A tyrosine in a loop of the target, ringed by residues from both antibody chains, is the most distinctive feature of this site. The target is a WGR domain-containing protein from Rickettsia, possibly a single domain of it, and the binder is an antibody Fv. All structures and binding effects described here are inferred by computation, not measured.

Target sequence: MAYYWTKDHKYYRLTTQDNLFGTTDLICSWGTLYSNQGNYKVIHCNSQYEIDTHIKRITKIRKARGYILIHTNKA

Starting design: VH: QVQLVQSGAEVKKPGASVKVSCKASGYTFTYYDIHWVRQAPGQGLEWMGWIIPSSGKTNYAQKVQGRVTMTADTSTSTAYMDLRSLRSDDTAVYYCARGIYFLGFDVWGQGTTVTVSS VL: DIVMTQTPLSLSVTPGQPASISCKSSQSLLKYNINRYLYWYLQKPGQPPQLLIYEASNRFSGVPDRFSGSGSGTDFTLKISRVEAEDVGIYYCMQNFQLPFTFGQGTKVEIK

Folding the sequences together gives this model.
């Protein structure tokens, strides 16, 4: 699962990654388009409810900051 | 449907210039970037540069730096690539492609053949 | 510049058999242990390239599931589980990890 937002020359990317404990990490990364320079953070989630809650919160923040959702990959 | 339609084939002499157009339709032109990629006869793909239509900012591959100008007209949803001081090794098919960083180039134009011969 | 090296450069496949194409980059294309700046394109005869795989392993919309991408860091693979006649053409890998963006030399796939 992945979410991709852009605003002008900036991006924000959110992906999910399963860990060895059977739970899910949300990996958020951001930076300037066409640059490999940027930052990231990991949000550890213990349930689908936590995953969905963080996705809603991040989506609301991105929209409020003027980002557009350019692509999502929901398998 | 999303499409990019390019201008027709060009035959040029060394030292001339060529300007290829790329008209976009079916999407919001300013949400994606336009890349130019060329392919010499029997050869692979070579990235030439990109333009960000909303700002007009560009980045050019070093090999064509100083000879290329890429522009975009947001009122007509059309991108242009102007290549000057043509040489015989500029003979290629020139593609425009829509892209946004992490998706790569998801839509391509049909290509424009530019032939440079004396 | 990041050099992209494809092997083999040519591949002749019996219909229905698998095919595998390797792409190696001269430096890692991995960011944050997850971001893979590697893409696969197919150029069918007489056509522009078309996107098959983005970020190493994601099939683009409409791409058959017989195509799969894998790999990370410097070593990437495109697999075709059962080659069909419509799969003939030249396959290119590309990196967009850093400018200038660069393609592999191409792998020509044909039916024997």
């Amino acid at each position: 699962m992945a979410y991709y937002w852009t605003k002008d020359h900036k991006y924000y990317r959110l992906t999910t990654q399963d860990n060895l404990f059977g739970t899910t990490d949300l990996i958020c990364s951001w930076g300037t388009l066409y640059s490999n320079q940027g930052n990231y953070k990991v949000i550890h989630c213990n349930s689908q409810y936590e995953i969905d809650t963080h996705i809603k919160r991040i989506t609301k923040i991105r929209k409020a900051r003027g980002y557009i959702l350019i692509h999502t990959n929901k398998a | 449907q999303v499409q990019l339609v390019q201008s027709g084939a060009e035959v040029k002499k060394p030292g001339a210039s060529v300007k290829v157009s790329c008209k976009a339709s079916g999407y919001t032109f300013t949400y994606y970037d336009i890349h130019w990629v060329r392919q010499a006869p029997g050869q692979g793909l070579e990235w030439m540069g990109w333009i960000i239509p909303s700002s007009g900012k560009t980045n050019y591959a070093q090999k064509v730096q100083g000879r290329v100008t890429m522009t975009a007209d947001t009122s007509t949803s059309t991108a242009y690539m102007d290549l000057r001081s043509l040489r015989s090794d500029d003979t290629a098919v020139y593609y425009c492609a829509r892209g946004i960083y992490f998706l790569g180039f998801d839509v391509w134009g049909q290509g424009t053949t530019v032939t440079v011969s004396s | 510049d990041i050099v992209m090296t494809q092997t083999p450069l040519s591949l002749s496949v019996t219909p229905g058999q698998p095919a595998s194409i390797s792409c190696k980059s001269s430096q890692s294309l991995l960011k944050y242990n997850i971001n893979r700046y590697l893409y696969w394109y197919l150029q069918k005869p007489g056509q522009p390239p078309q996107l098959l795989i983005y970020e190493a392993s994601n099939r683009f919309s409409g791409v058959p599931d017989r195509f799969s991408g894998s790999g990370s860091g410097t070593d990437f693979t495109l697999k075709i589980s059962r080659v069909e006649a419509e799969d003939v053409g030249i396959y290119y890998c590309m990196q967009n990890f850093q400018l200038p963006f660069t393609f592999g030399q191409g792998t020509k796939v044909e039916i024997k």

Binder residues are marked HC (heavy chain) or LC (light chain) and numbered sequentially along each chain; unmarked residues belong to the target. Initially, the HC loops cover Tyr34 and the strand surface around Ile70, while the LC loops meet Arg13 and the stretch from Asn36 to Tyr40.

## Mutant 1: LC Y32F

With LC Y32F in CDR-L1, predicted binding is essentially unchanged, and the starting design remains the current lead. Phenylalanine still lies against Ser29, Gly38, Asn39 and Tyr40 but gives up tyrosine's hydrogen bonds to the Gly38 and Asn39 backbone. New bonds from LC Lys31 and LC Asn35 may compensate.

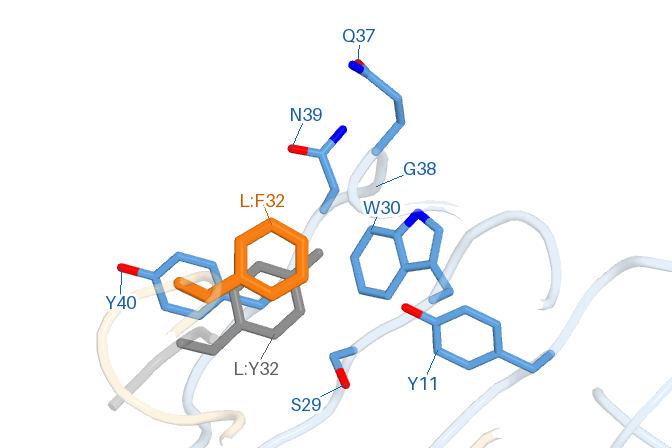
LC Y32F, with the old side chain gray, the new one orange, and target residues including Ser29 and Tyr40 blue. These views use one predicted model apiece and draw its polar contacts as dashes; the text goes by what most predictions agree on, which may be fewer bonds.

## Mutant 2: LC K31L

The neighboring replacement LC K31L is predicted to be tolerated, without benefit, and is not kept. Lysine's hydrogen bond to the Asn36 backbone gives way to leucine packing against that residue, apparently an even trade.

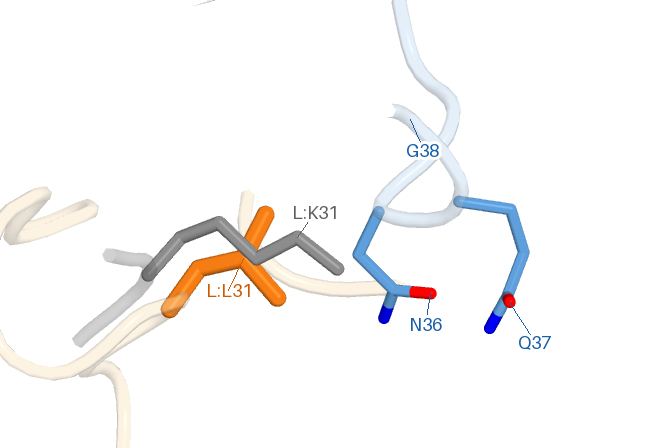
LC K31L beside target Asn36, Gln37 and Gly38.

## Mutant 3: HC D33N

HC D33N in CDR-H1 is predicted to be severely damaging. The aspartate touches and hydrogen-bonds to Tyr34, whereas the mutant cannot be placed reliably on the target. Since asparagine is nearly the same size, the carboxylate itself probably matters.

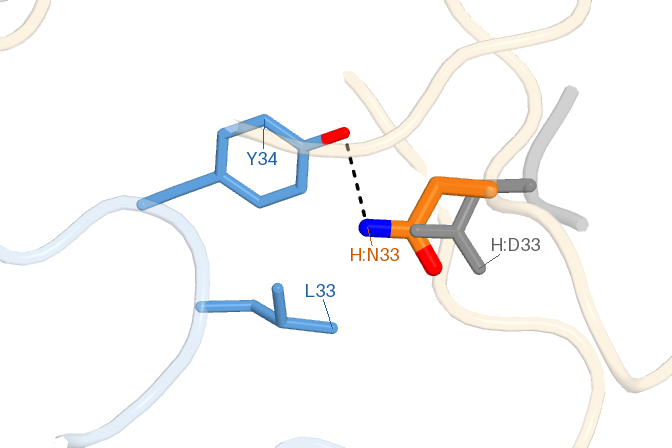
HC D33N beside target Leu33 and Tyr34.

## Mutant 4: LC E55I

The CDR-L2 mutant LC E55I ranks far lower. Glutamate forms a salt bridge with Arg13 and a hydrogen bond with Tyr4. Isoleucine can supply neither, which may explain why no dependable complex emerges.

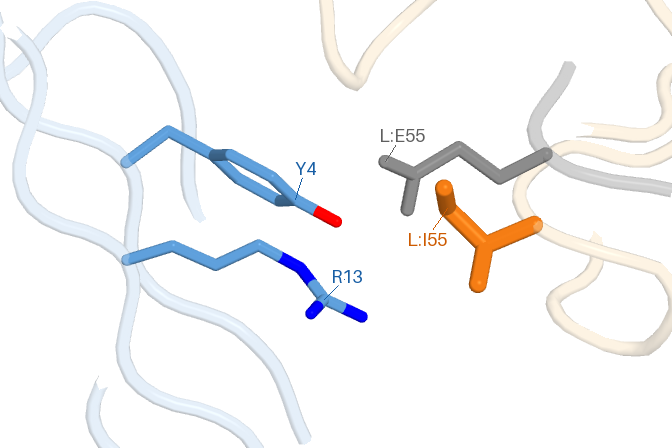
LC E55I with target Tyr4 and Arg13.

## Mutant 5: HC D33Q and HC F102Y

Together, HC D33Q and HC F102Y are predicted to diminish binding sharply. The first removes the carboxylate at Tyr34; the second adds a hydroxyl to a CDR-H3 ring resting on Tyr4, Thr6 and Ile70. The resulting binding mode is uncertain, and neither replacement can be blamed alone.

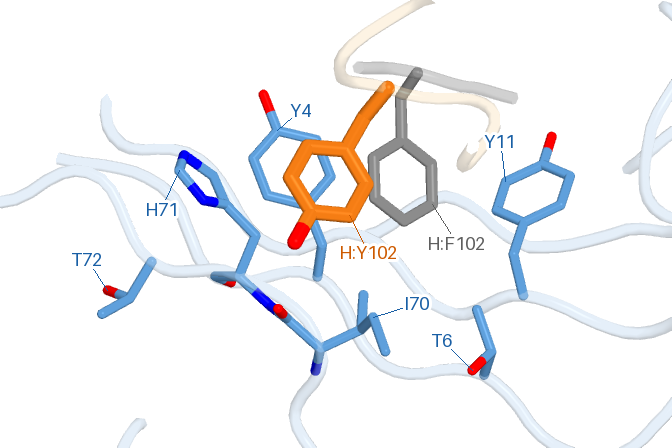
HC F102Y laid onto the earlier design's pose, near target Tyr4, Thr6 and Ile70.

## Mutant 6: LC Y32M

LC Y32M improves predicted binding and becomes the current lead. Methionine keeps contact with Gly38, Asn39 and Tyr40 without tyrosine's hydrogen bonds. Nearby, LC Tyr37 reaches Asn36, LC Asn35 loses its bond to Arg13, and LC Arg36 settles against Arg13 despite their like charges. A flexible side chain may let the loop adjust, but these mixed changes do not clearly explain the gain.

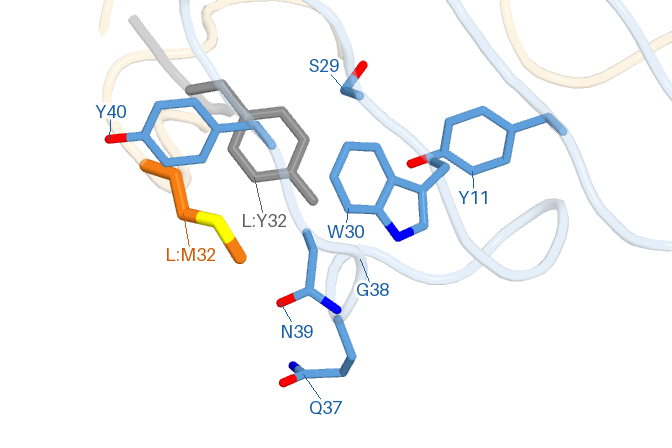
LC Y32M near target Gly38, Asn39 and Tyr40.

## Mutant 7: HC Y31M and HC Y101T

A mutant carrying HC Y31M and HC Y101T is expected to be a much weaker binder. HC Tyr31 covers Ile68 and Ile70, while HC Tyr101 in CDR-H3 spans Tyr11, Leu33 and Tyr34 and bonds to the Ser35 backbone. Without these rings no convincing complex is found, plausibly through lost packing at either position.

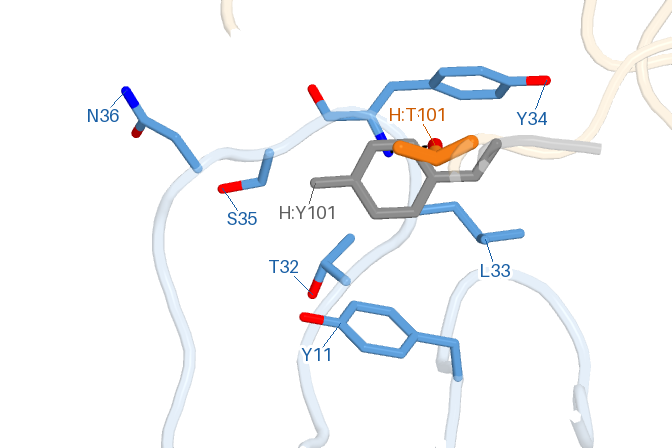
HC Y101T among target Tyr11, Leu33, Tyr34 and Ser35.

## Mutant 8: HC Y101G and LC F101W

Combining HC Y101G with LC F101W reduces predicted binding. Tryptophan in CDR-L3 preserves phenylalanine's contact with Tyr34, but glycine retains none of tyrosine's contacts, and HC Phe102 leaves Thr6. The missing tyrosine is the likelier cause, though it is not isolated here.

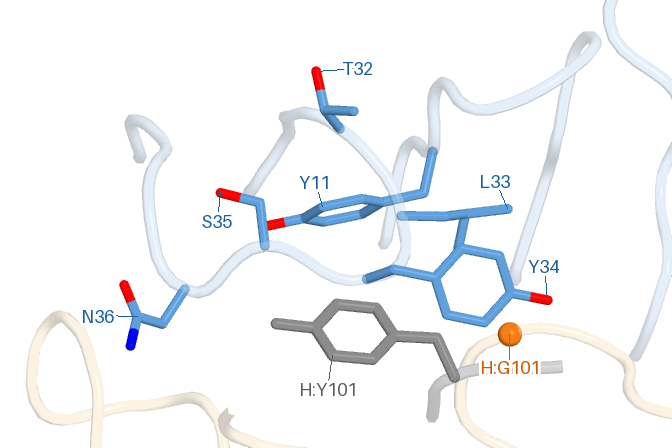
HC Y101G near target Tyr11, Leu33 and Tyr34.

## Mutant 9: HC G99F and LC F101I

The pair HC G99F and LC F101I ranks far below the current lead. The new CDR-H3 phenylalanine presses on Tyr34, which glycine only grazed, while the LC isoleucine loses touch with it. HC Ile100 also parts from Thr6 and Leu33, suggesting that reshaping the pocket around Tyr34 disturbs neighboring packing.

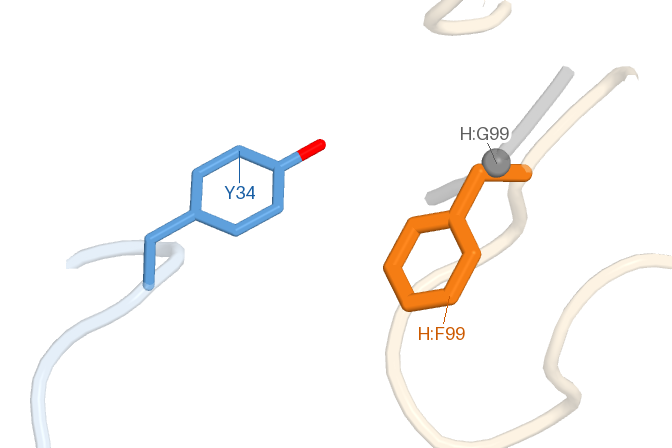
HC G99F beside target Tyr34.

## Mutant 10: LC K31Q and LC N35Y

LC K31Q and LC N35Y are jointly predicted to boost binding, and both join LC Y32M in the current lead. Where lysine only rested against Asn36, glutamine also hydrogen-bonds to its backbone and to Arg13. Tyrosine replaces a disengaged asparagine, lying across Arg13, Thr15 and Ser29 and bonding to Thr15 and Ser29. LC Arg36 also withdraws from Arg13, probably easing repulsion. Either replacement, or both, may supply the gain.

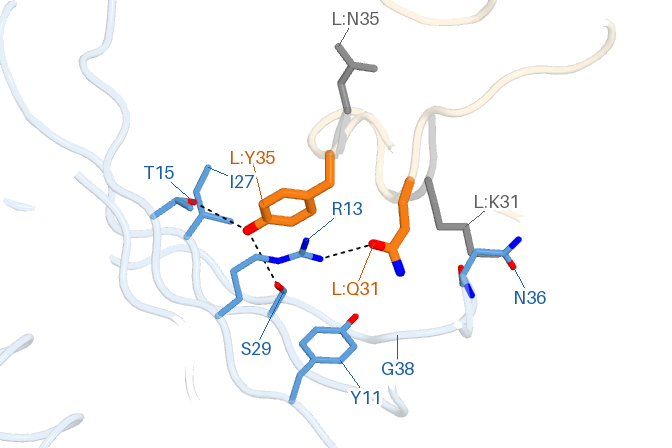
LC K31Q and LC N35Y with target Arg13, Thr15, Ser29 and Asn36.

## Mutant 11: LC M32N and LC F97T

With LC M32N and LC F97T, predicted binding is greatly reduced. Methionine's reach over Ser29, Gly38, Asn39 and Tyr40 shrinks to Tyr40 alone, and threonine in CDR-L3 loses phenylalanine's packing and backbone hydrogen bond with Asn36. Small polar side chains seem to cover this stretch poorly, although their separate effects are unknown.

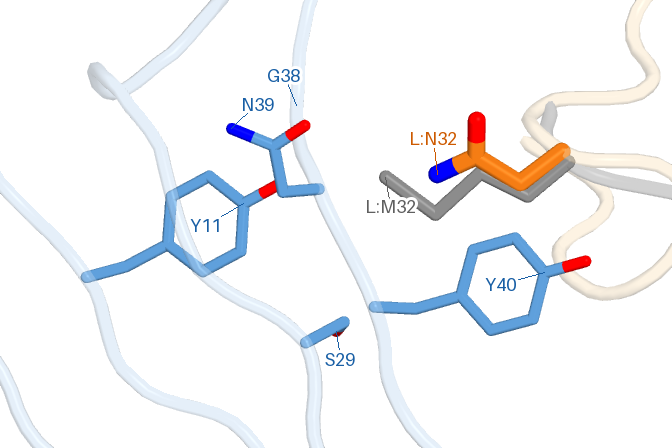
LC M32N near target Ser29, Gly38, Asn39 and Tyr40.

## Mutant 12: HC D33S

HC D33S is expected to give a far weaker binder. In the current lead, aspartate hydrogen-bonds to His9 and Tyr34. Serine keeps the bond to Tyr34 but not His9, and HC Ile100 slips off Thr6 and Leu33. As with asparagine, a neutral polar group appears unable to stand in for the carboxylate.

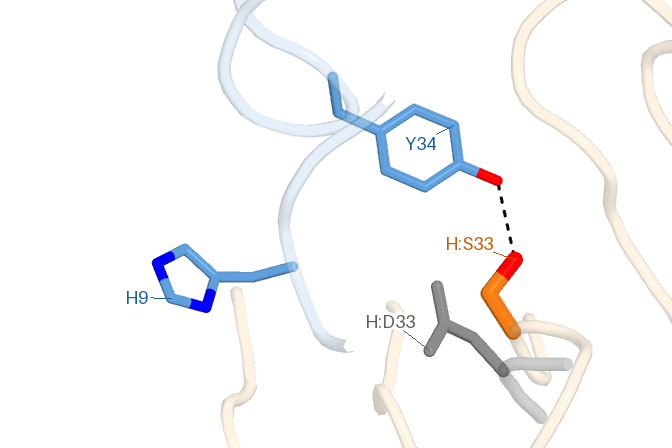
HC D33S with target His9 and Tyr34.

## Mutant 13: LC M32F

LC M32F ranks higher and is carried into the current lead. The ring covers the same residues as methionine, while LC Gln31 gains hydrogen bonds to Tyr11 and the Gln37 backbone and LC Tyr35 loses its bond to Ser29. Phenylalanine brought no advantage in the starting design, so its benefit probably depends on these new neighbors.

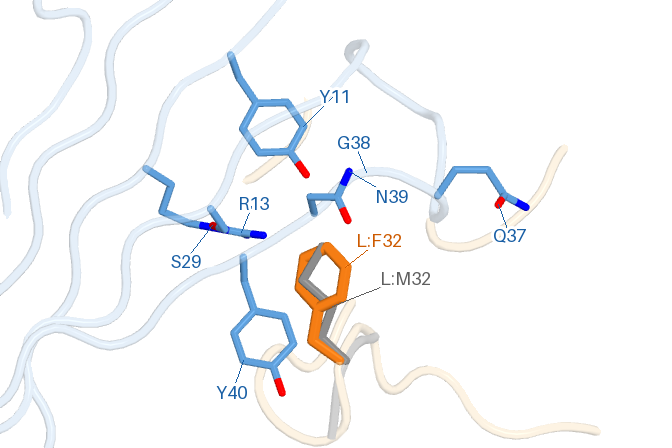
LC M32F among target Tyr11, Ser29, Gly38 and Tyr40.

## Mutant 14: HC Y101L

On its own, HC Y101L is predicted to be highly damaging. Leucine still touches Tyr11 and Tyr34 but misses Leu33 and the Ser35 backbone, and HC Phe102 loses Thr6 and Tyr11. Hydrophobicity alone seems insufficient without tyrosine's reach and hydroxyl.

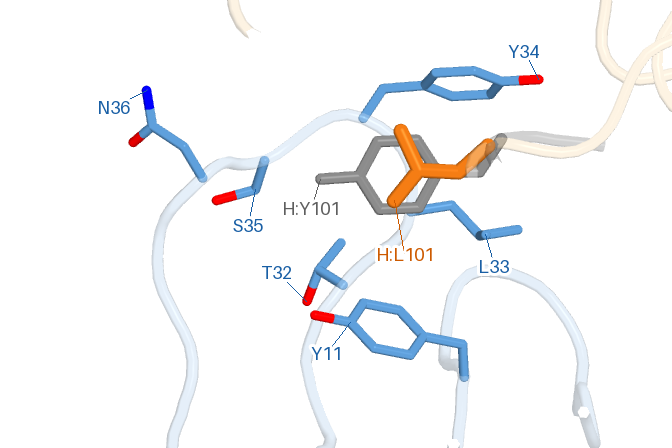
HC Y101L beside target Tyr11, Leu33, Tyr34 and Ser35.

## Mutant 15: HC Y101V and LC F101I

HC Y101V paired with LC F101I ranks lower. Valine keeps Leu33 and Tyr34 but loses Tyr11 and the bond to Ser35, while isoleucine this time maintains contact with Tyr34. The contacts do not explain why this pair fares less badly than HC Y101L.

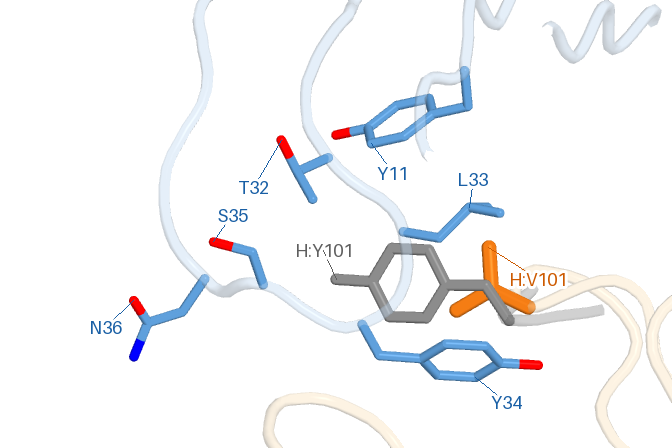
HC Y101V with target Tyr11, Leu33 and Tyr34.

## Mutant 16: LC N96D

LC N96D in CDR-L3 is predicted to diminish binding. Neither side chain touches the target consistently, so the added charge presumably acts indirectly. Among other shifts, HC Phe102 trades Thr6 and Ile70 for Arg13, and LC Gln31 loses its bond to Tyr11.

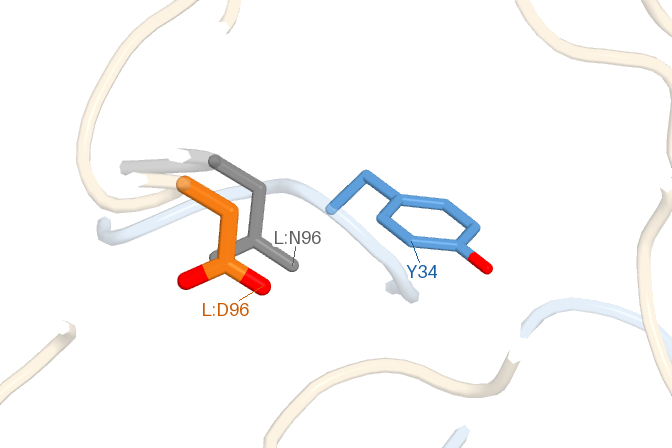
LC N96D shown with target Tyr34.

## Mutant 17: LC Y35L

After LC Y35L, predicted binding is sharply reduced. Tyrosine extends over Arg13, Thr15, Ile27 and Ser29 and hydrogen-bonds to Thr15, whereas leucine reaches only Arg13. LC Gln31 also loses its bonds to Tyr11 and Arg13, suggesting that the ring supports its neighbor.

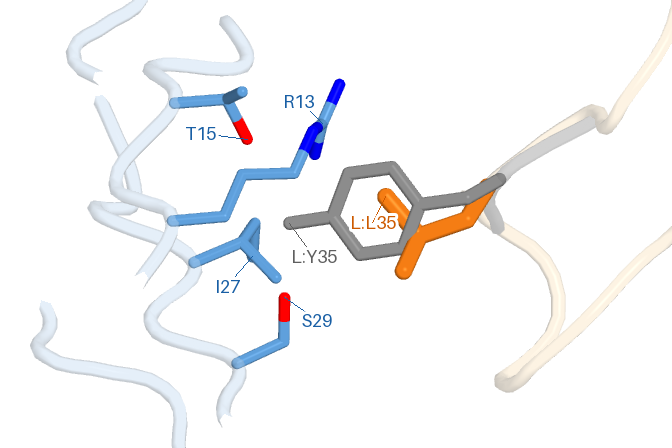
LC Y35L near target Arg13, Thr15, Ile27 and Ser29.

## Mutant 18: LC Y35Q

The LC Y35Q mutant is expected to be a weaker binder. Glutamine likewise retains only Arg13, and the same LC Gln31 bonds disappear. Its polarity may suit this partly polar surface better than leucine does, but neither reproduces the ring's coverage.

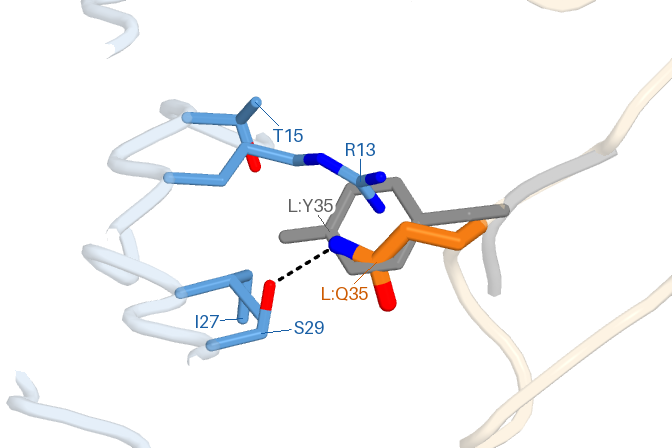
LC Y35Q with target Arg13, Thr15, Ile27 and Ser29.

## Final design and target preferences

The best design is mutant 13, which differs from the start by LC K31Q, LC Y32F and LC N35Y. It ranks far higher than the starting design, and its interface is predicted with confidence.

Final design: VH: QVQLVQSGAEVKKPGASVKVSCKASGYTFTYYDIHWVRQAPGQGLEWMGWIIPSSGKTNYAQKVQGRVTMTADTSTSTAYMDLRSLRSDDTAVYYCARGIYFLGFDVWGQGTTVTVSS VL: DIVMTQTPLSLSVTPGQPASISCKSSQSLLQFNIYRYLYWYLQKPGQPPQLLIYEASNRFSGVPDRFSGSGSGTDFTLKISRVEAEDVGIYYCMQNFQLPFTFGQGTKVEIK

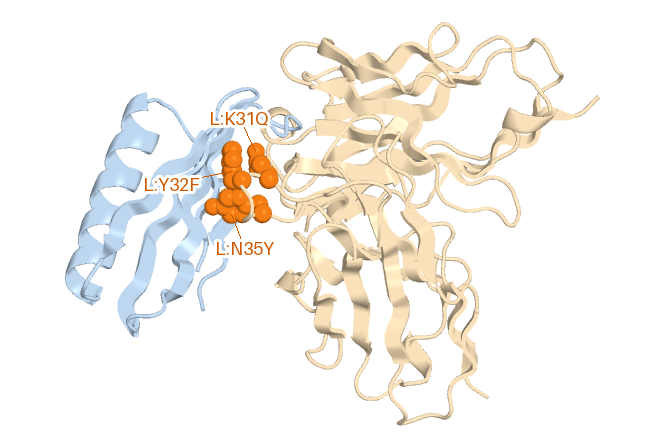
The final complex, with the target pale blue, the binder pale orange and side chains that differ from the start as orange spheres.

The predictions favor keeping the enclosure around Tyr34: a carboxylate at HC Asp33 and a full tyrosine at HC Tyr101, alongside HC His35 and LC Phe101, whose individual contributions are untested. Toward Arg13, they favor the negative charge of LC Glu55.

In CDR-L1, they favor broad coverage with well-placed hydrogen bonds: LC Tyr35 across the strand surface at Thr15, together with LC Gln31 bonding to Tyr11 and Arg13. A large nonpolar side chain suits the patch from Gly38 to Tyr40, with LC Phe32 preferred once those neighbors are present.

They disfavor neutralizing HC Asp33 or LC Glu55, shrinking HC Tyr101 or LC Tyr35, and placing a negative charge at LC Asn96. Less certainly, since the evidence comes from paired replacements, they also disfavor bulk at HC Gly99 and small polar residues in place of LC Phe32 and LC Phe97.